Nanobody variants against a Rhizobiaceae nucleotidyltransferase family protein

An arginine on a short strand marks the binding site of this target, a nucleotidyltransferase family protein from Rhizobiaceae. Two isoleucines follow it in the chain, and the surrounding helices offer a mixture of charged and nonpolar side chains. All structures and binding effects described here are computed predictions, and none has been measured.

Target sequence: MNRMEALIERRAETRHKTASARAERILEDARKHGVEMRIIGSLAKRSFHLHSDVDLLVSGPVDPARRLFIERLVAGHMRGTDIPYDLIFEADMTAGRVQELLDGCV

Starting nanobody: EVQLVESGGGLVQAGGSLRLFCAASGFTYSRADFAWLRQAPGKRREWVAYILWSGMALYADSVRDRFTISRDNAKNTVSLQMNSLKPEDTAIYFCAATESRWKVAVLDQDALDHWGQGTQVTVSS

Folding the sequences together gives this model.
């Protein structure tokens, strides 16, 4: 492994640790407010790399005020990390689309 | 201690119906995903139906429109209603569950943390 490859891997590992820690805090904080979430995508599959997003799936139905609250909560936890994220609501999807999200990121 | 106990298996004629039950204890029922899987003699164990925390149900193509998975939070049970049964549905049926907030894939059986012992379903022609 050359020097550039080693640097890229080290940065990806640090980014993965940060993303994992922030995702866990988000899930715990959301739970305190009665919102269940789960981590999906590359972070869940241990294939998180330098350009990966944090993908979060919100369980069940949520009204518009609750959606805004969750968006702000997630944004707050991710501030300063330069790690992009997607906040995905199960309520916006069919069962088939949810299955694709859960399977397609393998 | 987590336990999953299946019941309701038996012998039924082709075209008939059967309802399986899975009694769950020892974890936070409302925060678990549940699955039914089956294994026919000489075959690999395969996913049949999956029900998320939210109650959203997912199905393998081979059973879609014939099987219905549901959960009853008051009784801490999961059930599988099986209609229009065929001889190829003959298998040992397993209830399985996970409390993991890290969701890999529905088809990844290694992601299921808890398993029942299985119940036999036999569909005669």
């Amino acid at each position: 492994m050359n020097r550039m490859e080693a640097l890229i891997e080290r940065r990806a590992e640090t980014r993965h640790k940060t993303a994992s820690a922030r995702a866990e805090r988000i899930l715990e904080d959301a739970r305190k407010h009665g919102v269940e979430m789960r981590i999906i995508g590359s972070l869940a599959k241990r294939s998180f790399h330098l350009h990966s997003d944090v993908d979060l799936l919100v369980s069940g139905p949520v009204d518009p005020a609750r959606r805004l609250f969750i968006e702000r909560l997630v944004a707050g936890h991710m501030r300063g990390t330069d790690i992009p994220y997607d906040l995905i609501f199960e309520a916006d999807m069919t069962a088939g689309r949810v299955q694709e999200l859960l399977d397609g990121c393998v | 201690e987590v336990q999953l106990v299946e019941s309701g298996g038996g012998l039924v004629q082709a075209g008939g119906s059967l309802r399986l039950f899975c009694a769950a204890s020892g974890f936070t029922y409302s925060r678990a995903d549940f699955a039914w899987l089956r294994q026919a003699p000489g075959k690999r164990r395969e996913w049949v139906a999956y029900i998320l925390w939210s109650g959203m149900a997912l199905y393998a193509d081979s059973v879609r429109d014939r099987f219905t998975i549901s959960r009853d939070n008051a009784k801490n049970t999961v059930s599988l209603q099986m209609n229009s049964l065929k001889p190829e549905d003959t298998a040992i049926y397993f209830c399985a569950a996970t409390e993991s907030r890290w969701k890999v894939a529905v088809l990844d059986q290694d992601a299921l943390d808890h398993w029942g012992q299985g119940t036999q379903v036999t569909v005669s022609s």

Numbering runs sequentially along each chain and follows no antibody scheme. In the starting design, CDR3 residues R101 and K103 form main-chain hydrogen bonds with target I39, while W102 lies among target S20, E24, I39, L43 and A44. In CDR1, D33 forms a salt bridge with the strand arginine, target R38, and CDR2 reaches the target helix carrying A95, V98 and Q99. Each round makes one or two replacements in the template, meaning the best design so far, and is compared with it.

Round 1 tests K103I, and the predicted association with the target is favored over that of the template. The lysine lies against target R38 and L102, bringing its positive charge close to the arginine's. Isoleucine keeps both contacts and the main-chain bond to target I39, and also reaches target I40, although binder R101 loses its packing against target R31. The gain probably comes from exchanging charge repulsion for nonpolar packing. K103I enters the template.

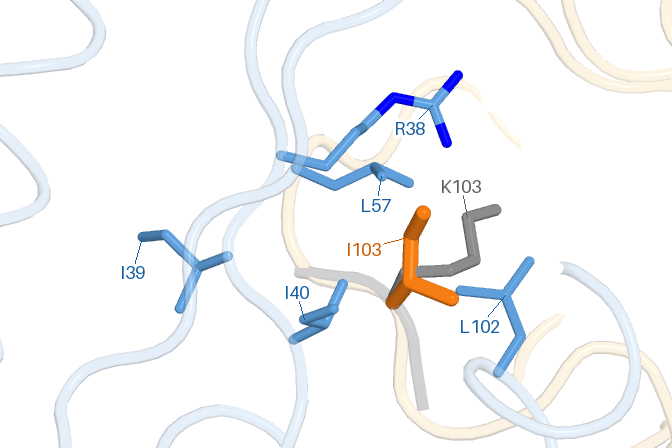
K103I beside target R38, I39, I40 and L102, with the old side chain in gray, the new one in orange and target residues in blue. Only one of the repeated predictions is pictured each time, with dashes for its possible hydrogen bonds; a bond that most other predictions lack is treated as absent in the text.

Round 2, R31H with L58K: a far worse binder by prediction. In the template, binder R31 forms a salt bridge with target E36 and touches the like-charged target R31, while binder L58 rests on target A95 and Q99. The variant cannot be placed reliably on the target, so its contacts are unknown. Losing the salt bridge or putting a charge in the leucine's place could each be responsible. Neither replacement is kept.

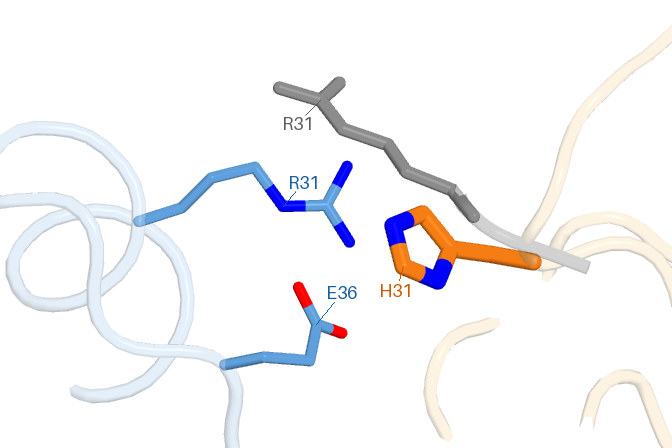
Binder replacement R31H with target R31 and E36.

In round 3, binding after R31N and S54G is predicted to be greatly reduced. Asparagine lacks the charge that pairs with target E36, and glycine lacks the hydroxyl with which binder S54 can hydrogen-bond to target E90. Again no dependable binding arrangement emerges. This round and the previous one both remove binder R31, but each has a second change that could explain the result. The template stands.

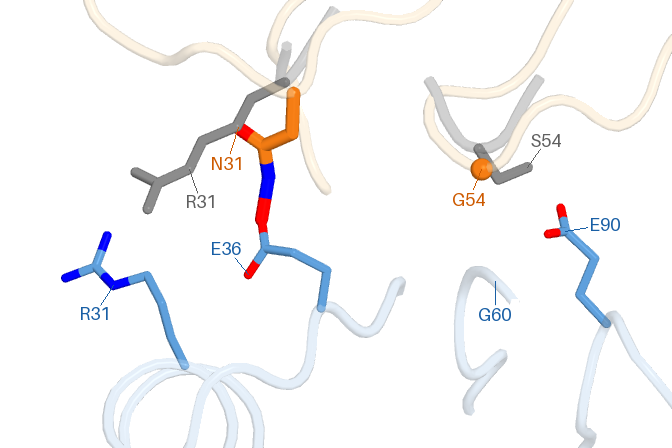
R31N and S54G on the binder, shown with target R31, E36, G60 and E90.

Round 4 pairs Y29F with W53T, and the modelled association is favored over the template's. Binder position 29 makes no lasting contact as either tyrosine or phenylalanine. At position 53, the template's tryptophan hydrogen-bonds to target S59, whereas the smaller threonine bonds to target R38. The salt bridge from binder R31 to target E36 disappears, so a design can improve without it. Threonine may fit better beside the strand, though an indirect effect of F29 is also possible. Both replacements are carried forward.

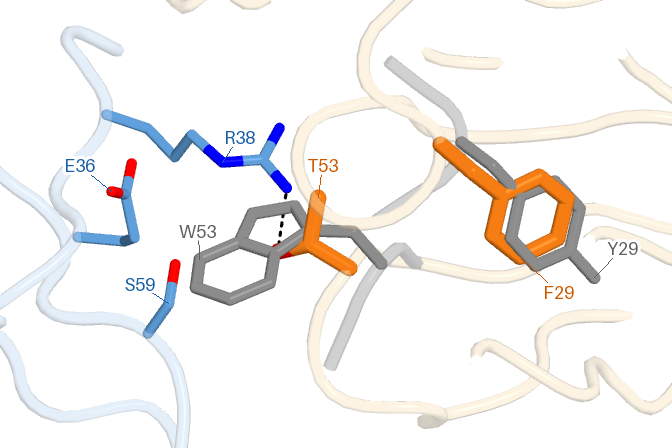
W53T and Y29F, with target E36, R38 and S59.

Round 5, V104R with L107G: a better predicted binder. Valine only grazes the target around A44 and K45, while the longer arginine settles against both and makes a backbone hydrogen bond with K45. Glycine gives up the leucine's contact with target D103. Binder S100 and R101 also gain backbone hydrogen bonds with target R38, as T53 loses its bond to that residue. Closer seating of CDR3 is a plausible explanation, but the credit belongs to the pair, and both join the template.

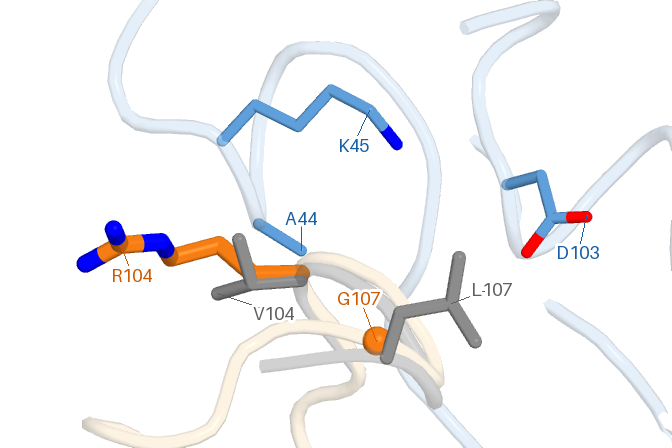
V104R and L107G, with target A44, K45 and D103.

In round 6, computed binding after W102R falls sharply. Tryptophan spreads across target S20, E24, I39, L43 and A44 and hydrogen-bonds to E24. Arginine forms a salt bridge with E24 and bonds to the L43 backbone, but its packing extends only to I39 and A44. Binder R101 also loses its backbone bond with target R38. A complementary charge apparently cannot make up for the broad indole ring, and W102 stays.

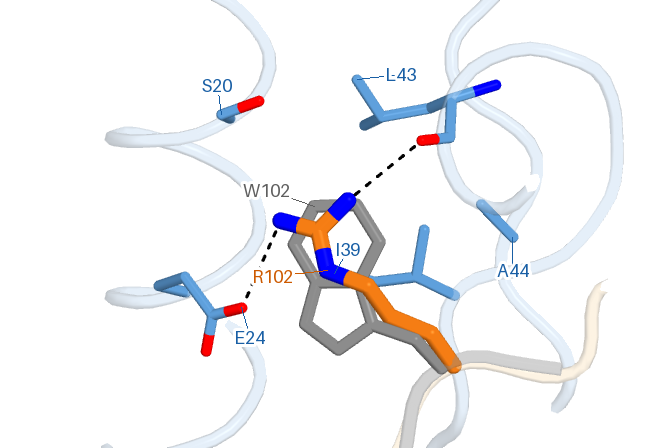
W102R among target S20, E24, I39, L43 and A44.

Round 7 combines R101T and A105I, and the predicted association is strongly disfavored relative to the template. Binder R101 forms salt bridges with target E24 and E28 and lies along target L27 and R31. Threonine retains the backbone bonds to the strand and the L27 contact, but loses both salt bridges and the R31 contact. Isoleucine at 105 rests on target D103, which alanine hardly reaches. The lost charge pairing is the likelier cause, though it is not tested alone. Both replacements are dropped.

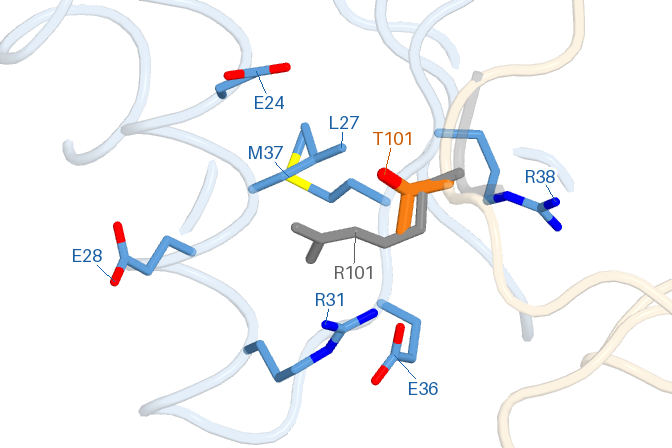
R101T with target E24, L27, E28, R31 and R38.

Round 8, T53Y with V106R: a much worse binder in the model. Tyrosine lies against target E36, R38 and S59 and hydrogen-bonds to S59, where threonine makes only glancing contact. Arginine at 106 reaches target Q99 and forms a salt bridge with target D103, but gives up the valine's packing and main-chain bond with target L102. The added contacts bring no net benefit, perhaps because the hold on L102 matters more or because position 53 accommodates a large ring poorly. The template is unchanged.

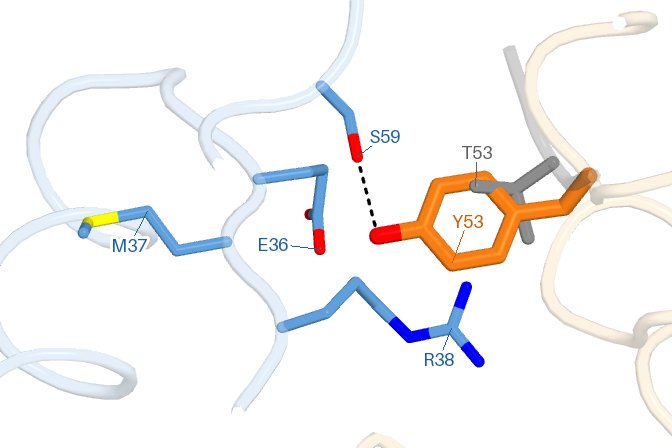
T53Y with target E36, M37, R38 and S59.

In round 9, binding after L58Q is expected to be reduced. Leucine covers target A95 and Q99. Glutamine stays on Q99 and bonds to its backbone, but leaves A95. Farther away, binder R101 loses its salt bridge with target E24, and binder R104 its packing against target K45. Nonpolar coverage of this helix seems to be worth more than the added hydrogen bond, and L58 is retained.

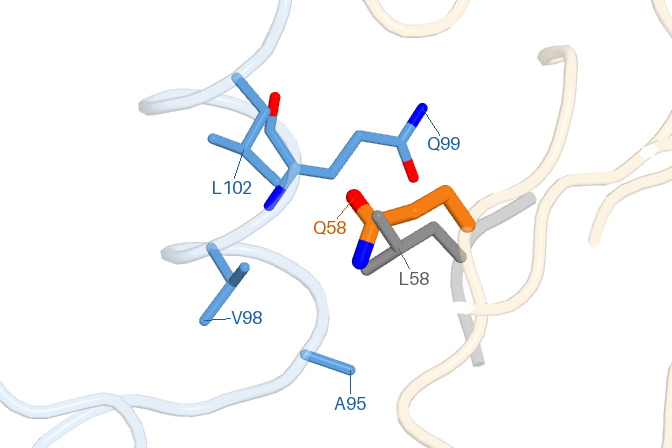
L58Q beside target A95, V98, Q99 and L102.

Round 10 introduces Y59V and W102F, and the computed association is disfavored relative to the template. Binder position 59 keeps its backbone hydrogen bond with target Q99. Phenylalanine at 102 touches target I39 and A44 and gains a backbone bond with R38, but no longer reaches S20, E24 or L43, and it has no ring NH to offer E24. The salt bridge from binder R101 to E24 goes too. The smaller ring is the more evident explanation, although Y59V may contribute. Neither is adopted.

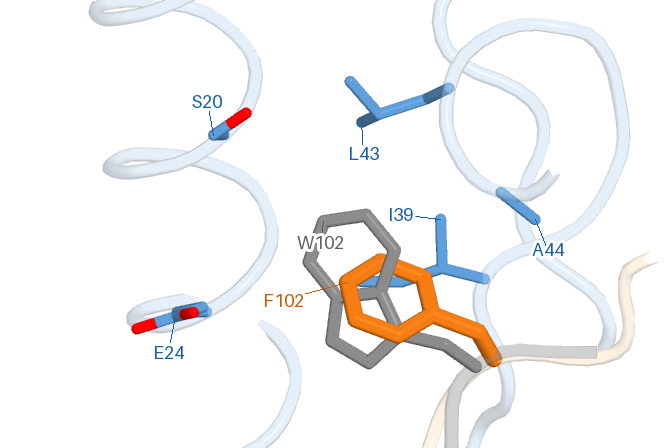
W102F among target S20, E24, I39, L43 and A44.

Round 11, W102R with V106I: a far worse predicted binder. As in round 6, arginine pairs with target E24 but covers less of the site than tryptophan. Isoleucine at 106 still touches target L102, without the valine's main-chain bond. Binder R101 loses its salt bridge with target E24 and its backbone bond with target R38. Since W102R alone produces a large drop, this round says little about V106I. The template stays as it is.

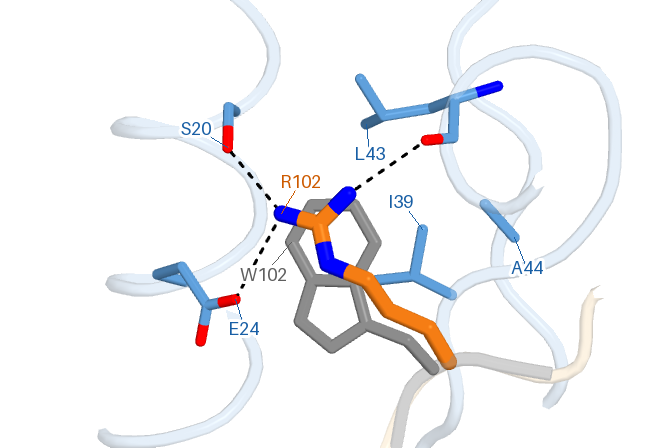
W102R, shown with target S20, E24, I39, L43 and A44.

In round 12, modelled binding after T53P and R104Y is greatly reduced. Proline, like threonine, only brushes target R38, but it removes a backbone NH and could constrain CDR2. Tyrosine at 104 remains on target A44 and loses both the packing and the backbone bond with target K45. Either a reshaped loop or the loss of K45 could account for the result, and both replacements are left behind.

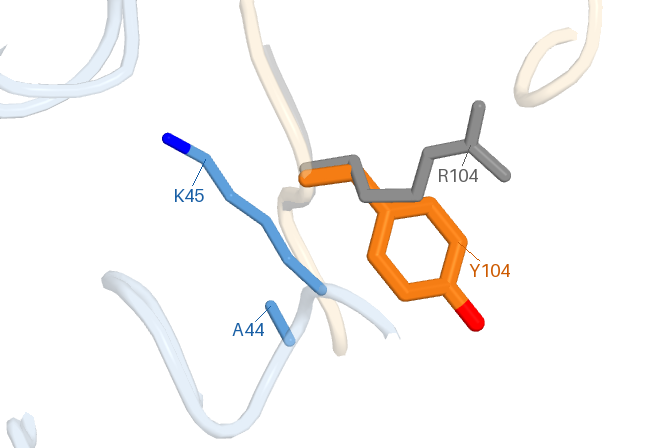
R104Y beside target A44 and K45.

Round 13 tests I103N, and the predicted association is less favorable than the template's. Asparagine keeps the main-chain bond to target I39 and the contacts with target R38 and L102, and adds a hydrogen bond to R38, but it misses target I40. Elsewhere, binder L52, T53 and V106 gain contacts, while Y59 and S100 lose backbone bonds and R101 loses its salt bridge with target E24. Together with round 1, this suggests that position 103 suits a nonpolar side chain that reaches I40. Isoleucine stays.

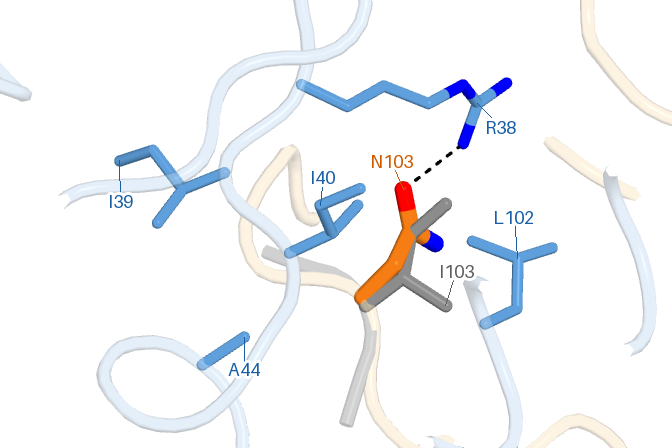
I103N with target R38, I39, I40, A44 and L102.

Round 14, L52D: a much worse binder by computation. The template's leucine lies against target L102, and the aspartate variant has no trustworthy placement on the target. Burying a carboxylate against a leucine would strip away its water without supplying a polar partner, which is a reasonable explanation even though the new contacts are unknown. L52 is kept.

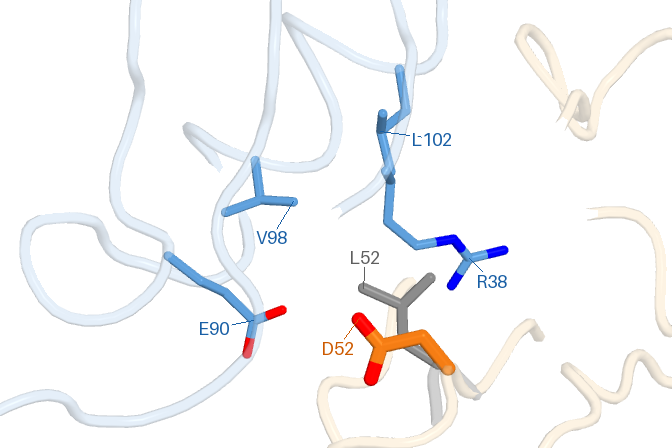
L52D laid onto the earlier design's pose, with target R38, E90, V98 and L102.

In round 15, predicted binding after L58V is reduced. Valine still touches target Q99 but loses the leucine's contact with target A95, and binder R104 loses its packing against target K45. Glutamine and valine both give up A95, so being nonpolar is apparently not enough here, and leucine's reach and shape probably matter too. The template keeps L58.

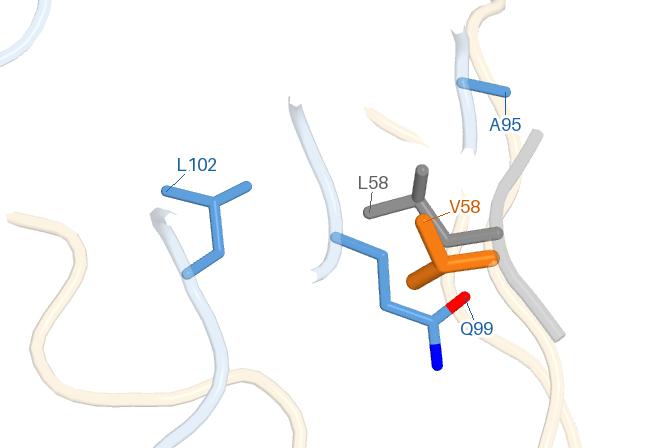
L58V beside target A95, Q99 and L102.

Round 16 combines M56D and R101W, and the modelled association is strongly disfavored relative to the template. Binder M56 rests on target E90, A95 and V98, and binder R101 pairs with target E24 and E28. The variant yields no reliable complex to inspect. Aspartate would bring a negative charge close to E90, and tryptophan cannot form the salt bridges, so either could be at fault. Neither is carried forward.

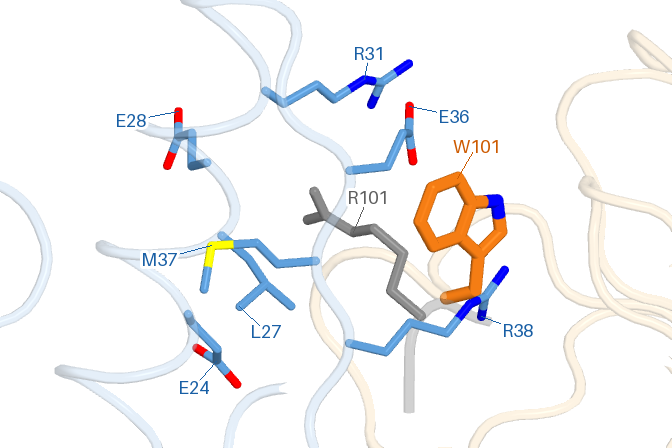
R101W with target E24, L27, E28, R31 and R38.

The best design overall is the template from round 5, carrying Y29F, W53T, K103I, V104R and L107G. It is predicted to bind far better than the starting design, and its interface is modelled with confidence.

Final nanobody: EVQLVESGGGLVQAGGSLRLFCAASGFTFSRADFAWLRQAPGKRREWVAYILTSGMALYADSVRDRFTISRDNAKNTVSLQMNSLKPEDTAIYFCAATESRWIRAVGDQDALDHWGQGTQVTVSS

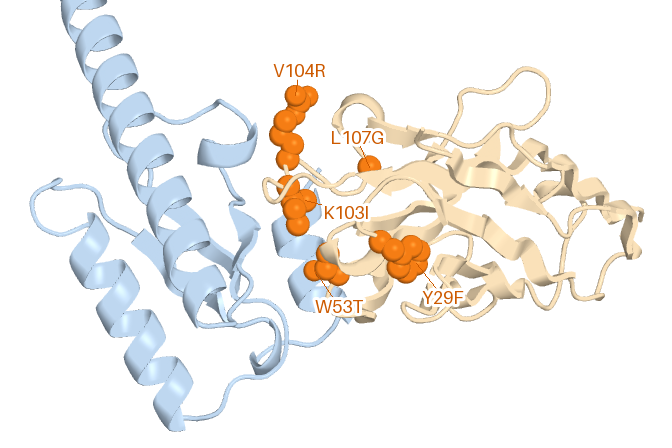
The whole final complex, with the target in pale blue, the binder in pale orange and the side chains that differ from the start as orange spheres.

The predictions favor a binder whose CDR3 backbone hydrogen-bonds to the target strand at R38 and I39, with side chains suited to the surfaces around it. Single replacements support tryptophan at binder position 102, spanning target S20, E24, I39, L43 and A44, and isoleucine at 103, against target R38, I40 and L102. They also support leucines in CDR2, at 52 against target L102 and at 58 across target A95 and Q99.

Paired replacements give less direct support to arginine at binder position 101 for target E24 and E28, arginine at 104 along target A44 and K45, and valine at 106 on target L102. The same caution applies to binder R31, T53, S54 and M56. The predictions argue against aspartate at 52, a shorter or polar side chain at 58, a charged or polar one at 103, and exchanging the broad packing of binder W102 for a salt bridge.